User: An aspartate sits on a helix beside an exposed strand in my target, the PurS subunit of phosphoribosylformylglycinamidine synthase from a Saprospiraceae bacterium. What suits a nanobody at this site?

Target: MKQFLASIDIMPHKELLDPQGKTVARNMDHMDLHGISDVRVGKHIEVKFEAADEKSADKIIHDACQKLLTNVITETYTFQITSA

Starting nanobody: QVQLQESGGGLVQAGGSLRLSCAASGRSSKIKQMGWFRKAPGKEREFVAAINIFTDSTYYADSVKGRFAFSRDNAKNTVYLQMNSLKPEDTAVYYCVASERRSNDPGDPNLFDYWGQGTQVTVSS

Co-folded model of the target and the binder:
């Protein structure tokens, strides 16, 4: 078994409403930050884990994103895996 | 450092076919996705196709679906784009792209850290 680190970025689909981003954008005018046309807010998740090889490591993280870490209907994910 | 070298571009009449190739060299063993983008004069870069290296899942832009086919040579770190039924609207510089990351939305140009120099495809009417 080899040790891996996954770095996962999760963002709302560009076509979908992002309520958290809208709230941040609305509050920027209150902070005297003008000229902001859009704000989008996502998540960064780091996962330390074991797998037999890079192919099995990719499958583990893909499955975790599909099953738990994201809502694939409303979000996109991008990940990179490195040896720990 | 990954270097990408495209080939196979050229001039072809509408309805014709071309096959683009892209060879990856350097530290290419870490590449998880490869693909193609194109840039026509006066237009922004447009996603064409991508492939996940581990699963061989392919993704195509709607404008090329059914006409273009992505394949690769596992032994050589080389990908191919078979372009059939070419239209004048397909005229563009085609860029091979690669990423060490995997995404369920490969149409975002910011996913790709490595870009080739581009190869011109011109489709005459």
């Amino acid at each position: 078994m080899k040790q891996f680190l996954a770095s996962i970025d999760i963002m709302p689909h560009k076509e979908l409403l992002d309520p958290q981003g809208k709230t941040v954008a609305r509050n920027m005018d209150h902070m005297d930050l003008h000229g902001i046309s859009d704000v989008r807010v996502g998540k960064h998740i780091e996962v330390k884990f074991e797998a037999a090889d890079e192919k099995s490591a990719d499958k583990i993280i893909h499955d975790a994103c599909q099953k738990l870490l994201t809502n694939v209907i409303t979000e996109t994910y991008t990940f990179q895996i490195t040896s720990a | 450092q990954v270097q990408l070298q495209e080939s196979g571009g050229g001039l072809v009449q509408a309805g014709g076919s071309l096959r683009l190739s892209c060879a990856a060299s350097g530290r290419s063993s870490k590449i998880k996705q490869m693909g193609w983008f194109r840039k026509a004069p006066g237009k922004e870069r447009e996603f064409v196709a991508a492939i996940n290296i581990f699963t061989d899942s392919t993704y195509y832009a709607d404008s090329v679906k059914g006409r273009f086919a992505f394949s690769r040579d596992n032994a050589k770190n080389t990908v191919y784009l078979q372009m059939n039924s070419l239209k004048p609207e397909d005229t563009a510089v085609y860029y091979c792209v690669a990423s060490e990351r995997r995404s369920n939305d490969p149409g975002d140009p910011n996913l790709f850290d490595y870009w080739g120099q581009g190869t011109q495809v011109t489709v005459s009417s």

Expert: Every structure and binding outcome here is a computer prediction, not a measurement. Numbering is sequential along each chain, without an antibody scheme. That aspartate, target Asp58, meets the binder's Phe54 in CDR2 and Arg102 in CDR3, while CDR3 runs along the target strand from Thr76 to Gln80.

User: What happens with R102W and D108E together in CDR3?

Expert: The pair is predicted to bind worse, so the starting design remains the current lead. Binder Arg102 forms a salt bridge with target Asp58 and hydrogen bonds to His62 and the Phe79 backbone, while binder Asp108 only grazes target Lys14. Tryptophan cannot supply that positive charge, but the variant has no reliable pose, and neither substitution can be blamed alone.

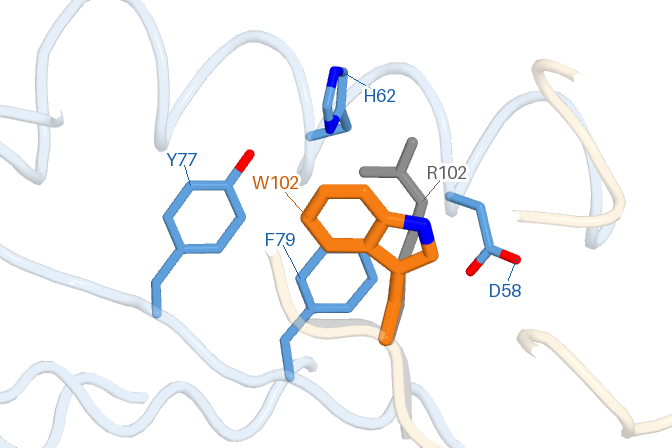
R102W is shown with the old side chain gray, the new one orange, and target Asp58, His62, Tyr77 and Phe79 blue. The close-ups each come from a single predicted structure, whose polar contacts are dashed; the text follows the consensus of the predictions, so the two can differ.

User: And K32R in CDR1?

Expert: This substitution is predicted to be beneficial and joins the current lead. The lysine only brushes target Glu54 and Asp58, whereas arginine makes a salt bridge with Glu54. Its longer reach probably suits this acidic helix face.

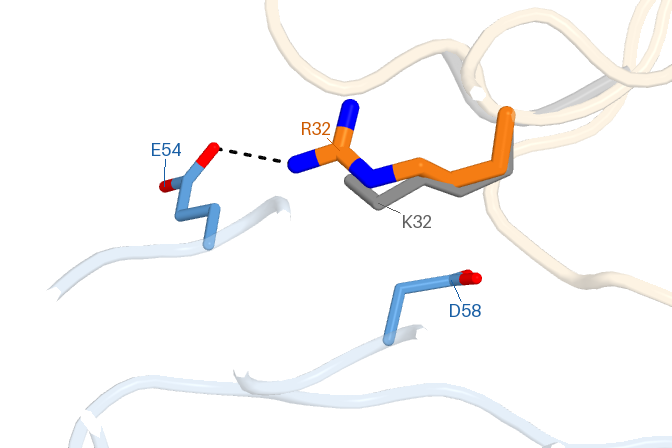
K32R is shown beside target Glu54 and Asp58.

User: What about S103A in CDR3?

Expert: It is predicted to bind far worse. Serine hydrogen bonds to target Thr78 and the backbone of Tyr77. Alanine still rests against Thr78 but loses those bonds, which suggests that the hydroxyl is what matters.

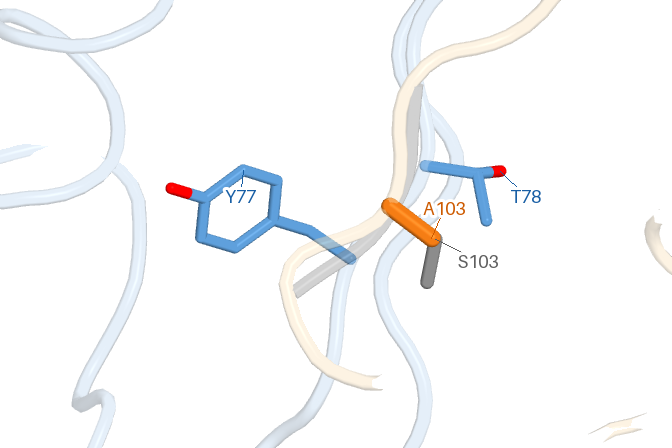
S103A is shown with target Tyr77 and Thr78.

User: How does E100K, also in CDR3, fare?

Expert: The charge reversal is predicted to be neutral, and the current lead stands. A hydrogen bond to target Gln80 dwindles to a faint touch, while binder Lys30 gains a salt bridge with target Glu54. The loss and gain may offset each other.

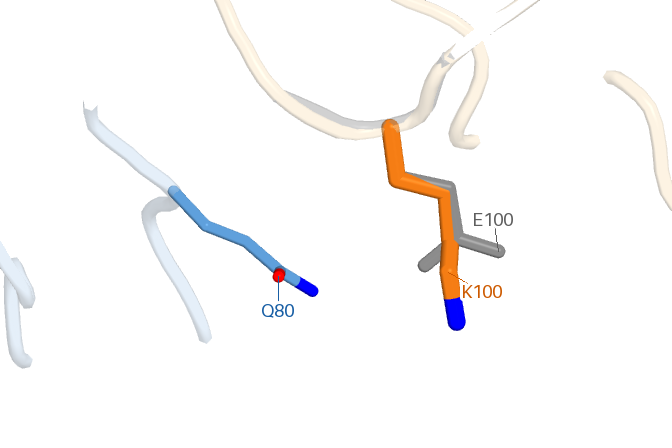
E100K is shown next to target Gln80.

User: What does S103Q do?

Expert: It is predicted to be strongly deleterious. Glutamine can form hydrogen bonds, but it may be too long to fit where serine meets target Tyr77 and Thr78. That remains an inference, because the variant cannot be placed with confidence.

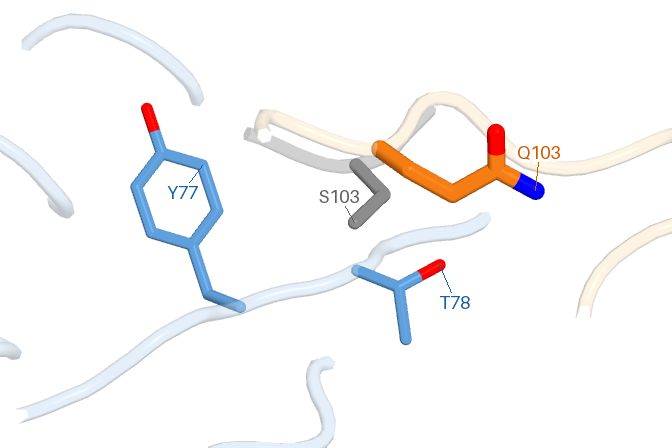
S103Q is shown with target Tyr77 and Thr78.

User: And F54R in CDR2?

Expert: This variant is predicted to bind far worse. The binder's phenylalanine lies against target Glu54, Lys55 and Asp58, and no dependable pose emerges with arginine. Despite the nearby acids, a flexible cation seems a poor replacement for the ring.

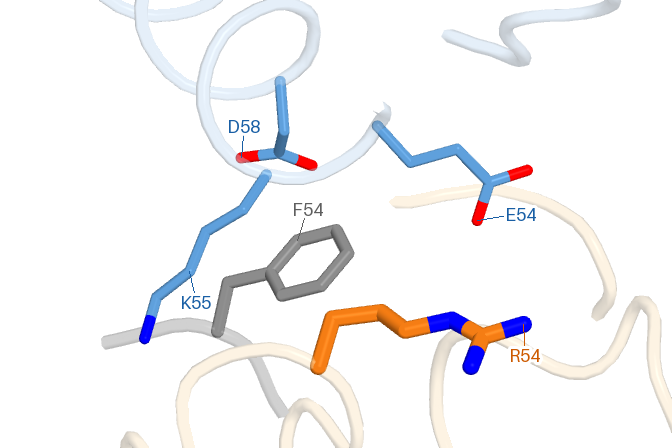
F54R is shown against target Glu54, Lys55 and Asp58.

User: What comes of I31L in CDR1?

Expert: This step is predicted to be neutral and is not kept. Neither isoleucine nor leucine holds a lasting contact with the target, so moving the side chain's branch point probably matters little.

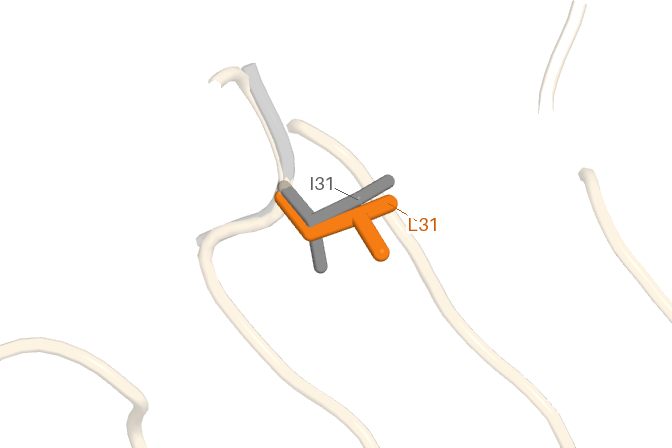
I31L is shown with no target residue near enough to draw.

User: What about F54Y?

Expert: It is predicted to bind about as well, so phenylalanine stays. Tyrosine covers the same target residues, Glu54, Lys55 and Asp58, as might be expected of a similar ring. Binder Arg32 adds a salt bridge with target Asp58 and a contact with Ile81, without a net predicted gain.

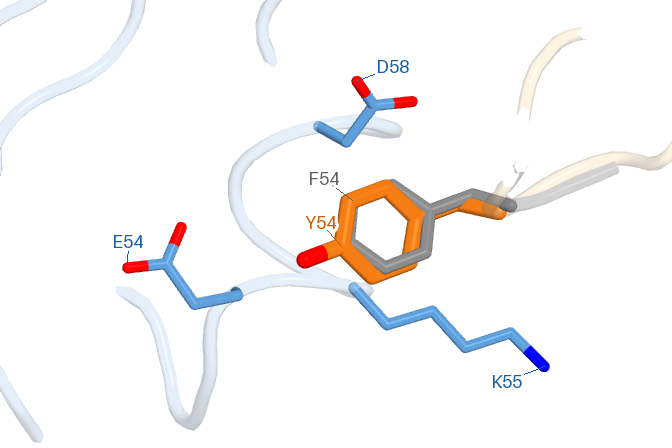
F54Y is shown against target Glu54, Lys55 and Asp58.

User: Suppose S28T in CDR1 comes together with E100K?

Expert: Together they are predicted to bind better, and both join K32R in the current lead. Binder position 28 has no stable target contact before or after, and Lys100 again trades the hydrogen bond to target Gln80 for a glancing touch. These contacts do not explain the gain. E100K alone is predicted to be neutral, but without S28T alone, its own effect cannot be separated from that of the combination.

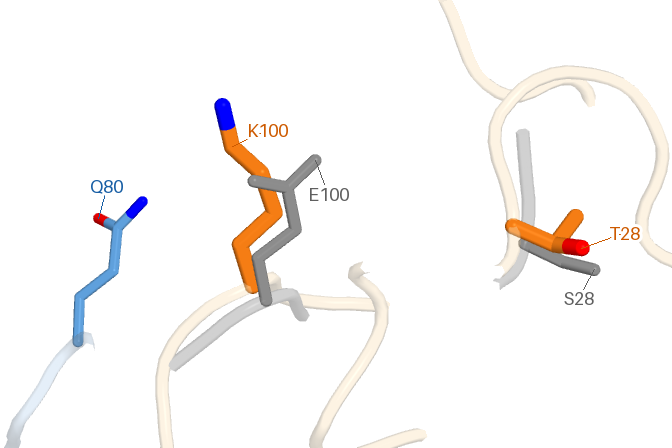
E100K and S28T are shown with target Gln80.

User: How about N104L in CDR3?

Expert: Predicted binding is far worse. Asparagine sits against target Tyr77 and hydrogen bonds to its backbone through both main chain and side chain. Leucine lacks the side-chain amide, which may unsettle the pairing with the strand, though its own pose is too uncertain to read.

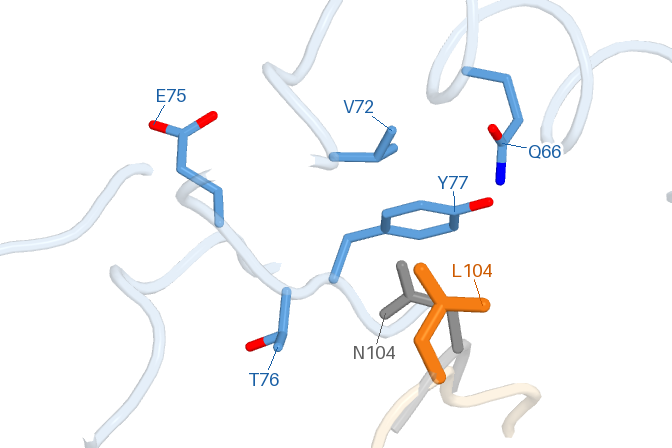
N104L is shown among target Gln66, Val72, Glu75, Thr76 and Tyr77.

User: And F54L?

Expert: Leucine is predicted to be strongly deleterious here. It keeps contact with target Asp58 but loses Glu54 and Lys55, and a new salt bridge between binder Asp108 and target Lys14 does not compensate. The helix appears to need a broad ring, beyond mere hydrophobicity.

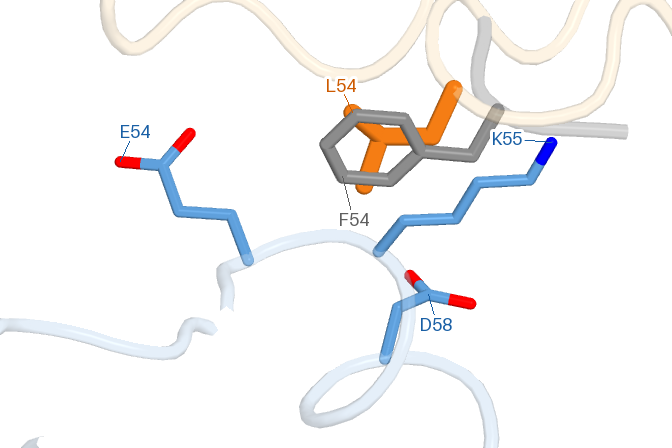
F54L is shown against target Glu54, Lys55 and Asp58.

User: What does F54Y do on the current lead, with Thr28 and Lys100 present?

Expert: Here it is predicted to bind worse. Tyrosine retains the ring's contacts with target Glu54, Lys55 and Asp58 and adds a hydrogen bond to Glu54, so the contacts leave the decline unexplained. A substitution's effect can evidently depend on the surrounding sequence.

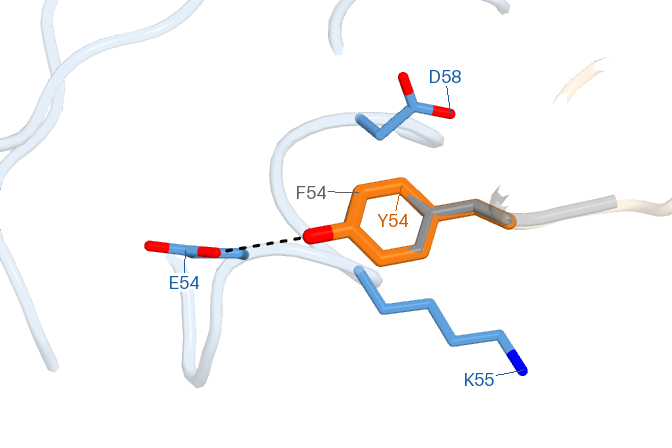
F54Y is shown with target Glu54, Lys55 and Asp58.

User: What about R102Y?

Expert: That step is predicted to be deleterious. Tyrosine keeps the backbone bond to target Phe79 and lies against Tyr77 and Phe79, but gives up arginine's links to Asp58 and His62. Binder Ser103 also loses its bond to the target Tyr77 backbone. These losses seem to outweigh new contacts from binder Arg32 to target Asp58, Phe79 and Ile81.

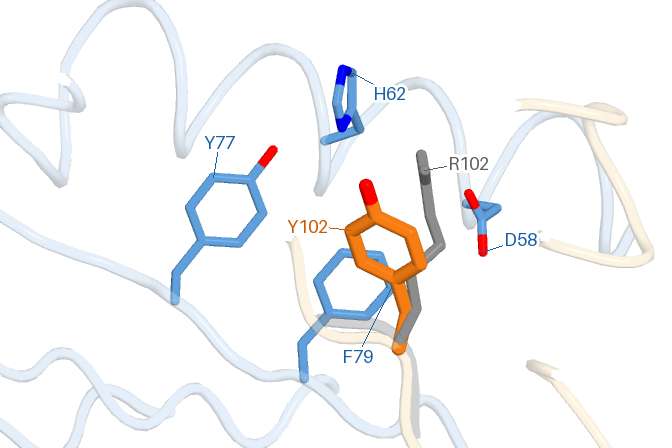
R102Y is shown with target Asp58, His62, Tyr77 and Phe79.

User: And T55D in CDR2?

Expert: It is predicted to bind better and enters the current lead. Threonine makes no persistent target contact, while the new aspartate lies near target Asp58. Like charges ordinarily repel, so this proximity does not account for the improvement.

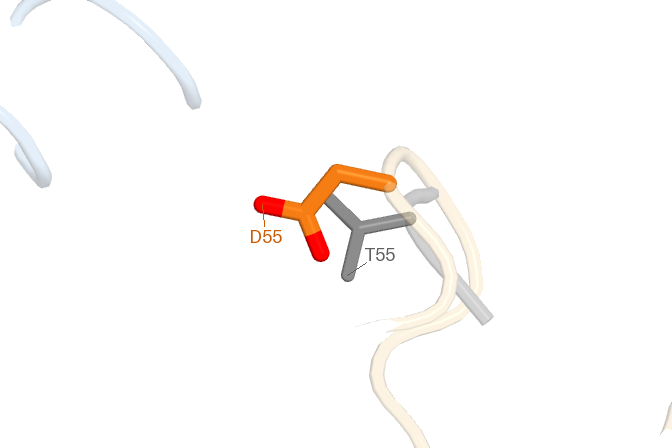
T55D is shown with no target residue close enough to be drawn.

User: How does R102Q fare?

Expert: Glutamine is predicted to bind far worse. It preserves the backbone bond and packing with target Phe79, but the salt bridge to Asp58 becomes a hydrogen bond and the His62 contact disappears. Binder Arg32 gains a salt bridge to target Asp58, and binder Asp55 is no longer close to that acid, yet neither change rescues the design. Arginine's charge and reach both seem to count.

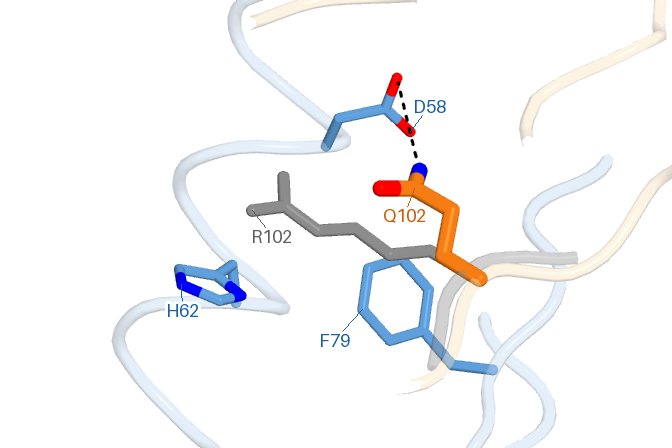
R102Q is shown with target Asp58, His62 and Phe79.

User: What does K100P do?

Expert: Proline is predicted to be neutral, so lysine stays. It settles against target Gln80, which lysine hardly reaches. This CDR3 position appears to tolerate quite different side chains.

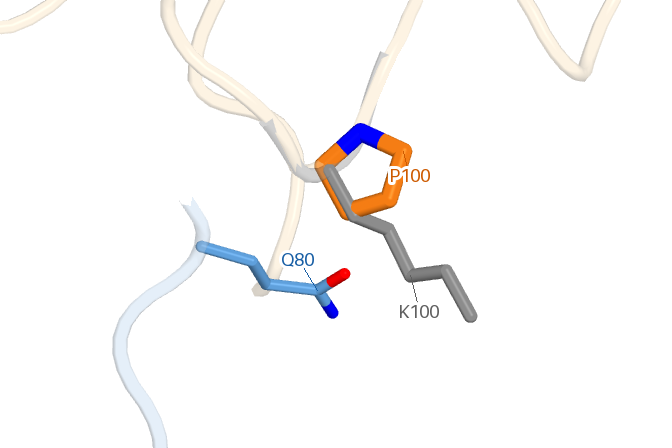
K100P is shown next to target Gln80.

User: Which design is best overall?

Expert: The one carrying S28T, K32R, T55D and E100K is predicted to bind far better than the start, with a confidently modelled interface.

Its sequence: QVQLQESGGGLVQAGGSLRLSCAASGRTSKIRQMGWFRKAPGKEREFVAAINIFDDSTYYADSVKGRFAFSRDNAKNTVYLQMNSLKPEDTAVYYCVASKRRSNDPGDPNLFDYWGQGTQVTVSS

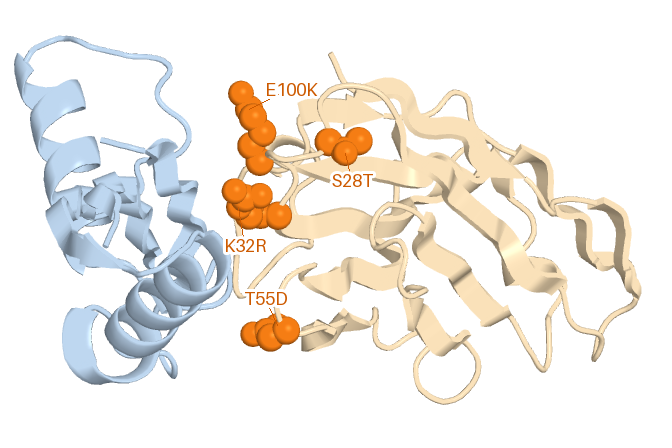
The whole complex is shown with the target pale blue, the binder pale orange, and the side chains changed by S28T, K32R, T55D and E100K as orange spheres.

User: So what does this target want from a binder?

Expert: The predictions favor a CDR3 that pairs with the target strand. Binder Arg102 bonds to the target Phe79 backbone while offering a long cation to Asp58, and the binder's small Ser103 hydroxyl and Asn104 amide engage the target Tyr77 backbone. Binder Arg101 and Asp105 flank these contacts, though their preferences are untested.

Against the helix, the predictions favor phenylalanine at binder position 54 and arginine at 32, which reaches target Glu54. They also favor binder Asp55, and Thr28 together with Lys100, for reasons the contacts do not reveal.

They argue against aromatic or uncharged replacements at binder position 102, removing the hydroxyl or lengthening the side chain at 103, and leucine at 104. At binder position 54, losing the ring is predicted to be very costly, and even tyrosine is neutral at best.